# A helical minibinder on the sheet of an AHSA1-like domain

A phenylalanine lay in the middle of the site, its ring exposed on a beta strand between a cluster of glutamates and a patch of basic side chains. It belonged to our target, the Activator of Hsp90 ATPase AHSA1-like N-terminal domain-containing protein.

The target sequence: MAKWGEGDPRWIVEERADAKNVNNWHWTEKNATPWSKERLKSLLKDLEIETDEGKAKITEVTKIDGEAYANNRKAKLIFFYEWVITLEWTGTIKDDDKVWKGKIEIPNLSEENDAHEVNVVVTADKDSEASYKLKQLIRSVGTGLIREKMGQYIKELRQGSCFLHIM

The starting binder, 78 residues long: DDDIEEEMLALFRKVLKKAAGLGVDELKSLEKKAMKRFREEFGDDDDDEDSEFFQFLMRMFRRKMRMKIRRAAKREQQ

Predicted complex (target, then binder):
């Protein structure tokens, strides 16, 4: 409970300087970039998107570009992040063995915007009736799934998971 | 004191929302206007804690704007 709750007190009070050392007391900063890249990759890779008309899968996370920081200010957490993410997908139409490929781009995941505002841009390597149907499948169902994963990342960042020791 | 910090954060986020979809020149103009506004509204505080928080936010704002400008420049090259 306390480990995963909002504002877990154990890691909020990292400051060890006395009150006269304002710089150490007010500005504890954690670089959450490495944790964020690993967590975003694990949340998105192998994500499956399936309907009666076909299926797609995120086969690779080819780019996670950006930075993330968590700052402890007077026992308050202040978060900054700015992500651009590129994914590869593969998919098949029902009753057809041909495999289609393409990319999913998330041009901006940032703290000033909400997870449900995240734009998801879907492209296919080749244009065809089948790849068009797969793009529409990914747009219609996959966008929601991806936004849920972005929301989970944000939730975990706010819970201070980047500060926890994983042993 | 905390009310001022919340006002700074609110303005910080409001400006960053305006950056959506802007090109390089527009982003540079937004940055200049925003920095001027931040300094005018919050910059000459005698309180050391508020001055340190302001400087922290300005550092973070510039970091965020640099990332947005670099990405806009890449888009314009294509």
């Amino acid at each position: 409970m306390a480990k995963w709750g909002e504002g877990d007190p154990r890691w909020i009070v990292e400051e060890r300087a006395d009150a006269k050392n304002v710089n150490n007391w007010h500005w504890t900063e954690k670089n959450a970039t490495p944790w964020s890249k690993e967590r975003l990759k694990s949340l998105l890779k192998d994500l499956e998107i399936e309907t009666d008309e076909g299926k797609a899968k995120i086969t690779e996370v080819t780019k996670i570009d950006g930075e993330a920081y968590a700052n402890n200010r007077k026992a308050k957490l202040i978060f900054f992040y700015e992500w651009v993410i590129t994914l590869e997908w593969t998919g098949t139409i029902k009753d057809d063995d041909k495999v289609w490929k393409g990319k999913i781009e998330i041009p901006n995941l940032s703290e000033e915007n909400d997870a449900h505002e995240v734009n998801v841009v879907v492209t296919a390597d080749k244009d065809s009736e089948a790849s068009y149907k797969l793009k529409q499948l990914i747009r219609s169902v996959g966008t929601g799934l991806i936004r849920e994963k972005m929301g989970q990342y944000i939730k975990e960042l706010r819970q201070g998971s980047c500060f926890l020791h994983i042993m | 004191d905390d009310d001022i910090e919340e006002e700074m954060l609110a303005l910080f986020r409001k400006v960053l929302k305006k950056a959506a979809g802007l090109g390089v020149d527009e982003l540079k103009s937004l940055e200049k206007k925003a920095m001027k506004r931040f300094r005018e509204e919050f910059g000459d505080d005698d309180d050391d804690e508020d001055s340190e928080f302001f400087q922290f936010l300005m550092r973070m704002f510039r970091r965020k704007m640099r990332m947005k400008i670099r990405r806009a420049a890449k888009r314009e090259q294509q």

Every structure and every effect on binding here came from computational prediction, and none was measured.

## The glutamate cluster and neighboring strands

The binder began with its first and third helices against the target. Its Phe12, Phe56 and Met60 gathered around that central ring, target Phe80, with the target's Glu82, Glu111 and Glu112 nearby.

The first variant changed Arg13 to Gln and Lys64 to Met, and it scored far below the starting design. On the first helix, Arg13 had rested against target Glu112. On the third, Lys64 had formed salt bridges with the glutamate cluster and a hydrogen bond to the backbone of target Tyr81. The variant could not be placed reliably. Removing positive charge beside so much acid was a plausible cause, though the two mutations were not separated.

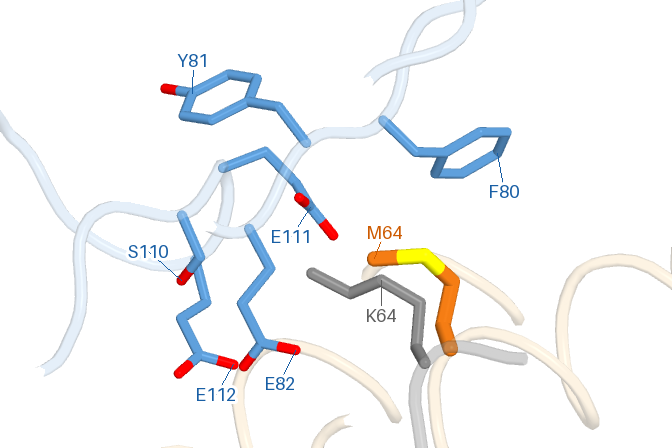
Lys64 to Met, with the old side chain gray, the new one orange, and target residues including Glu82, Glu111 and Glu112 blue. In every panel, a dashed line is a polar contact in that particular model; a bond that most other predictions lack is treated as absent in the text.

Arg13 to His with Arg71 to Tyr gave a predicted gain over the start. His13 kept the contact with target Glu112 and added packing and a hydrogen bond with Glu111. Arg71, on the third helix, had formed salt bridges with target Asp65 and Glu82. The tyrosine lay against both instead, kept the contacts with Val84 and the Asp65 backbone, and added a hydrogen bond to the Gly66 backbone. Either ring may have helped by combining packing with hydrogen bonding. This variant became the current lead.

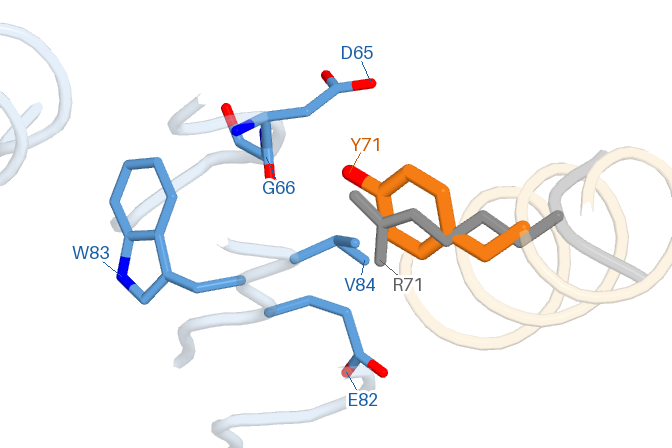
Arg71 to Tyr, beside target Asp65, Gly66, Glu82 and Val84.

## The hydrophobic center and its acidic border

Leu9 to Gly, in the first helix, brought a large predicted loss. The leucine had touched target Ile78, whereas glycine made no lasting contact, and the binder shifted. Glycine probably cost both hydrophobic surface and helix stability.

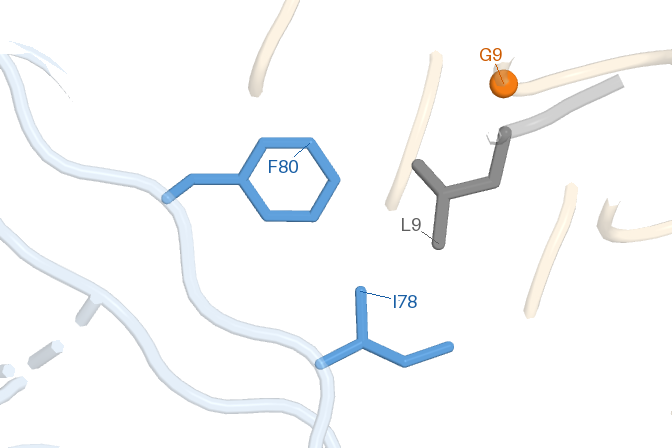
Leu9 to Gly, near target Ile78 and Phe80.

The next variant combined Leu16 to Tyr with Arg70 to Gln and scored far below the current lead. Tyr16, on the first helix, leaned on target Glu112 as leucine had, but Gln70, on the third, gave up a salt bridge to target Asp65. The binder moved, taking its Phe12 off target Phe80 and its His13 off Glu111. The added bulk or the missing charge could have been responsible.

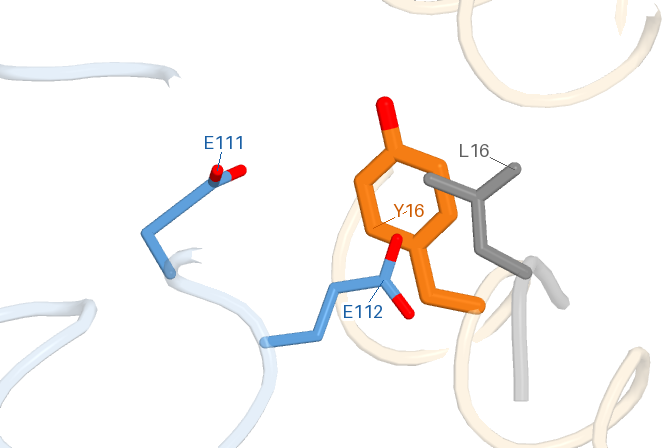
Leu16 to Tyr, beside target Glu111 and Glu112.

Pairing Leu16 to Tyr with Met60 to Gln produced a large predicted loss. Tyr16 still met target Glu112 and Gln60 still met Phe80, although a polar amide was likely a poorer partner for that ring. Again the binder shifted, losing the Phe12 packing and the His13 hydrogen bond. The shared pattern suggested that tyrosine crowded the first helix, but it was never tested alone.

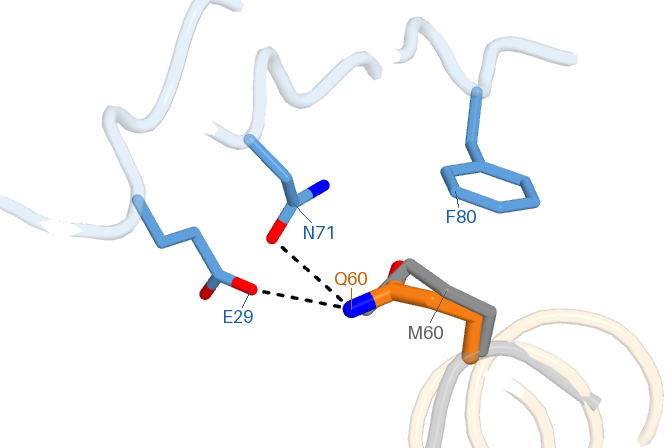
Met60 to Gln near target Glu29, Asn71 and Phe80, with the old binder laid onto the new pose.

Lys64 to Glu, by itself, scored far below the current lead. The lysine's salt bridges and backbone hydrogen bond gave way to a complex with no dependable arrangement. Here the loss belonged to one position, most likely because a carboxylate was repelled by the target's glutamates and could not donate a hydrogen bond to Tyr81.

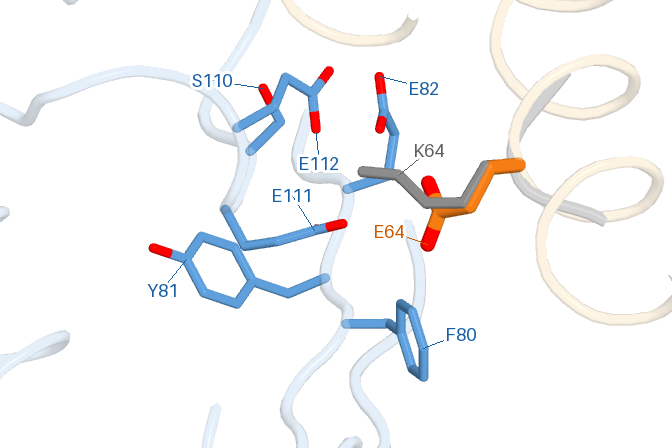
Lys64 to Glu among target Tyr81, Glu82, Glu111 and Glu112, with the variant laid onto the earlier pose.

## The basic patch and the face of the sheet

Glu5 to Val, early in the first helix, yielded a predicted gain. A salt bridge with target Arg73 became a packing contact, and the binder's Asp50 now paired with that arginine. Binder Leu9 also reached target Phe80, although Glu6 let go of target Lys76. Valine may have suited the arginine's hydrocarbon stem while leaving its charge to another partner. The mutation was carried forward.

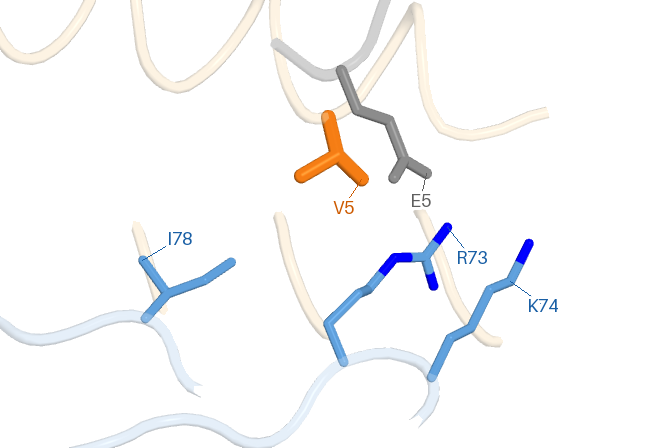
Glu5 to Val, near target Arg73, Lys74 and Ile78.

Three mutations then came together on the third helix: Phe56 to Tyr, Arg63 to Ile and Met67 to Ile. The variant scored above the current lead. Tyr56 preserved the packing against target Glu29, Asn71 and Phe80, reached Trp27, and added hydrogen bonds to Glu29 and Asn71. Ile63 only grazed target Glu67, giving up the arginine's salt bridge there and its hydrogen bond to Tyr69. Ile67 covered less than methionine had, keeping target Gly66 and Glu82.

The tyrosine hydroxyl was an attractive explanation, since it found polar partners beside an aromatic patch. However, the binder also shifted, and no variant isolated that mutation. All three entered the current lead.

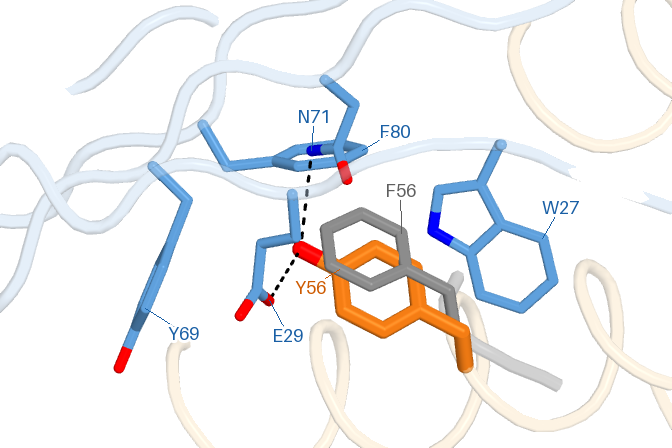
Phe56 to Tyr, among target Trp27, Glu29, Asn71 and Phe80.

## Charged contacts across the site

Asp3 to Tyr, Glu52 to Met and Lys64 to Asp together gave a large predicted loss, and no trustworthy placement emerged. Asp3, near the binder's amino terminus, had lacked a steady partner, and Glu52, on the third helix, had only brushed target Trp27. Suspicion therefore fell on the charge reversal at position 64, in keeping with the earlier glutamate.

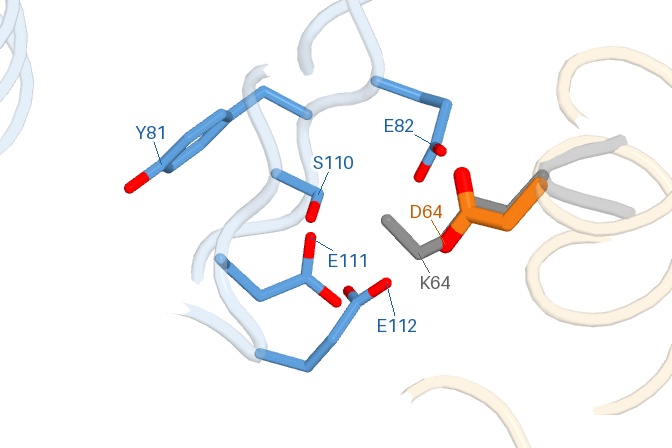
Lys64 to Asp near target Glu82, Glu111 and Glu112, with the variant laid onto the earlier pose.

With Glu6 to Phe and Glu49 to Leu, the design scored below the current lead. Glu6, on the first helix, had regained its salt bridge to target Lys76, and phenylalanine found nothing to replace it. In the binder's loop, Glu49 had rested on target Trp25, while leucine merely skimmed Arg73. The binder shifted, and its His13 left target Glu111. Acids seemed to suit this basic edge better than these hydrophobic groups.

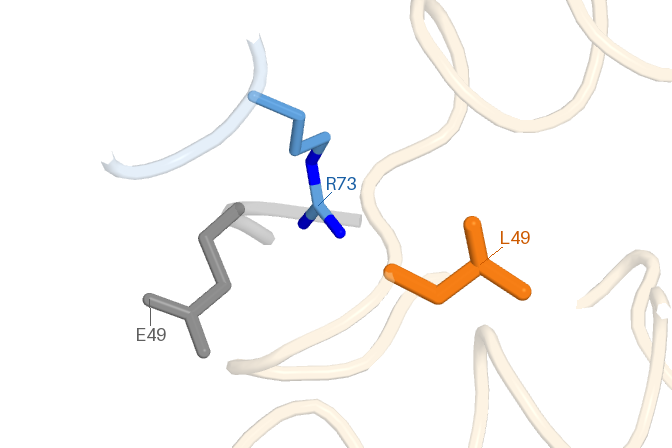
Glu49 to Leu near target Arg73, with the old binder laid onto the new pose.

Tyr56 to His with Lys64 to Arg scored far below the current lead. His56 held the hydrogen bonds to target Glu29 and Asn71 but no longer packed against them or Phe80. Arg64 held the salt bridges but lost the hydrogen bond to target Tyr81 and the packing on Glu111, and the binder moved. Shape apparently mattered beyond charge and polarity, at one position or both.

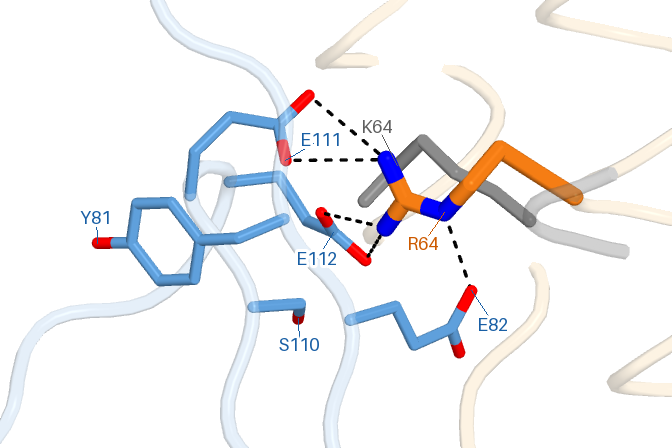
Lys64 to Arg, among target Tyr81, Glu82, Glu111 and Glu112.

## The binder's acidic loop and the rim

Asp48 to Glu left the prediction essentially unchanged. Neither loop residue held on to the target, and the charge was conserved. The current lead stayed.

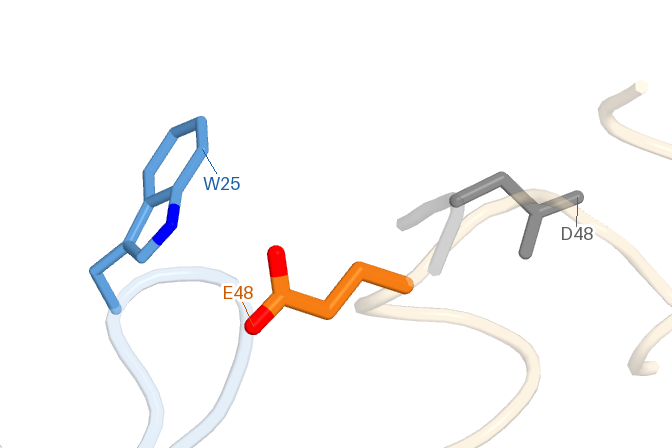
Asp48 to Glu, shown with target Trp25.

Glu49 to Asp scored about level with the current lead and was not kept. The shorter acid exchanged packing on target Trp25 for a salt bridge with Arg73, perhaps an even trade.

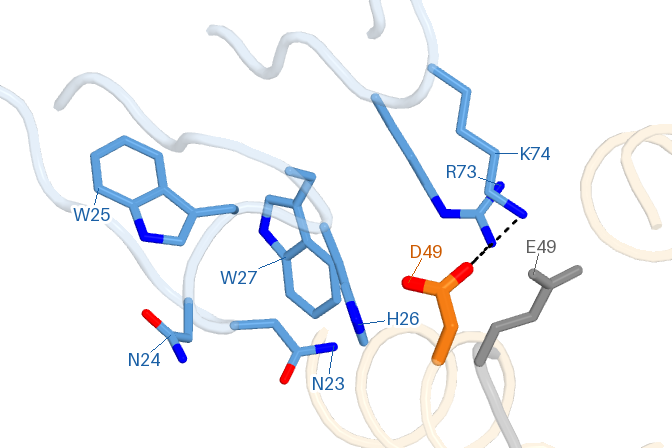
Glu49 to Asp, near target Trp25, Trp27, Arg73 and Lys74.

Combining Asp3 to Glu, Glu49 to Asp and Arg75 to Lys brought neither a predicted gain nor a loss. None of the new side chains had a steady partner, so the loop's contact with target Trp25 disappeared, as did the salt bridge from Arg75, late in the third helix, to target Glu105. Binder Tyr71 gained packing on Glu105, which may have compensated. The current lead was retained.

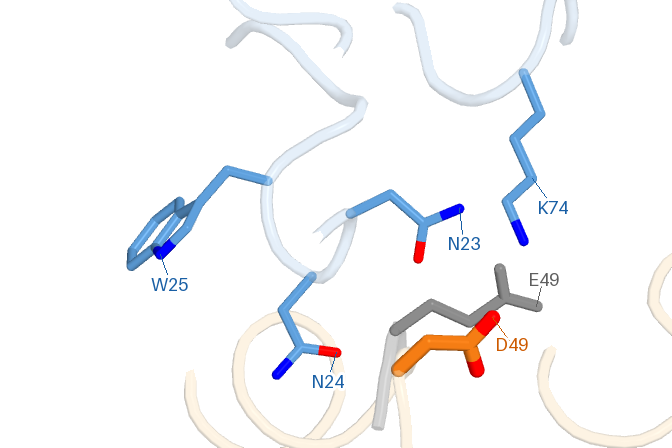
Glu49 to Asp, shown with target Asn23, Asn24, Trp25 and Lys74.

Lys17 to Glu, on the first helix, resulted in a predicted loss. The lysine had lain against target Glu112, whereas glutamate made no stable contact. The binder shifted, separating its His13 hydrogen bond from target Glu111 and its Leu9 from Ile78. Repulsion from the glutamate cluster was a reasonable inference, even though no salt bridge had been broken at position 17.

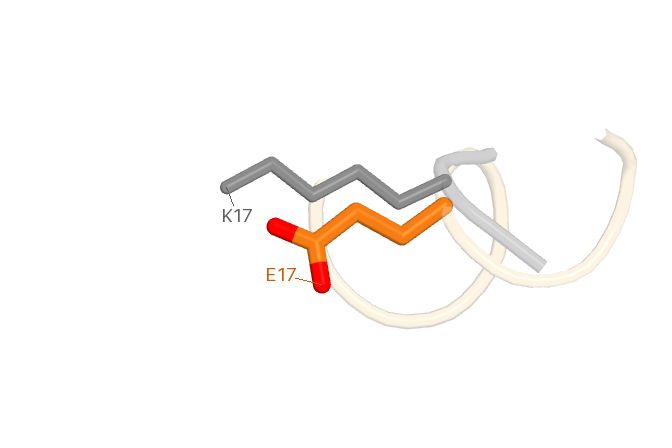
Lys17 to Glu, with the old binder laid onto the new pose and no target residue close enough to draw.

## The whole interface

The best design overall was the one that added Phe56 to Tyr, Arg63 to Ile and Met67 to Ile on top of Arg13 to His, Arg71 to Tyr and Glu5 to Val. It scored far above the start, with a confidently predicted interface.

Its sequence: DDDIVEEMLALFHKVLKKAAGLGVDELKSLEKKAMKRFREEFGDDDDDEDSEFFQYLMRMFRIKMRIKIRYAAKREQQ

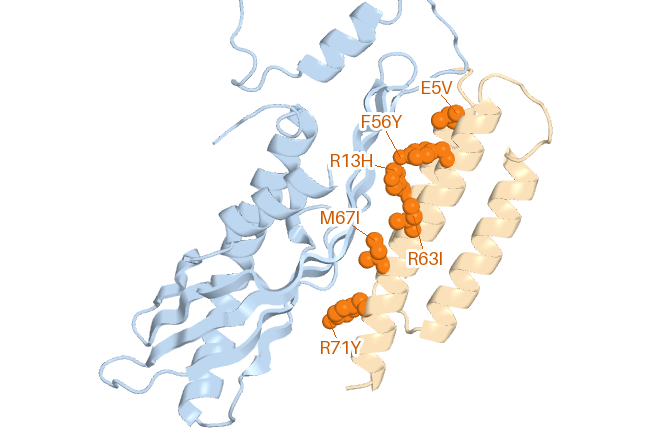
The final complex, with the target pale blue, the binder pale orange and the side chains that differ from the start as orange spheres.

So what did this target want? At the center, the predictions favored a hydrophobic cover for target Ile78 and Phe80, supplied by binder Leu9, Phe12, Phe53, Leu57 and Met60. Beside them, binder Tyr56 offered both an aromatic ring and hydrogen bonds. Facing the glutamate cluster, they favored positive charge, above all lysine at binder position 64, accompanied by Lys17 and Lys68.

Toward the edges, the predictions favored valine at binder position 5, acids near target Arg73 and Lys76, and, as a pair, hydrogen-bonding rings at binder positions 13 and 71. The loop tolerated either acid at 48 and 49. They disfavored acids at 17 or 64 and glycine at 9. On less direct evidence, from combined mutations, they also argued against any other replacement tried for Lys64, tyrosine at 16, and more polar side chains such as His56 or Gln60 over the target's central phenylalanine.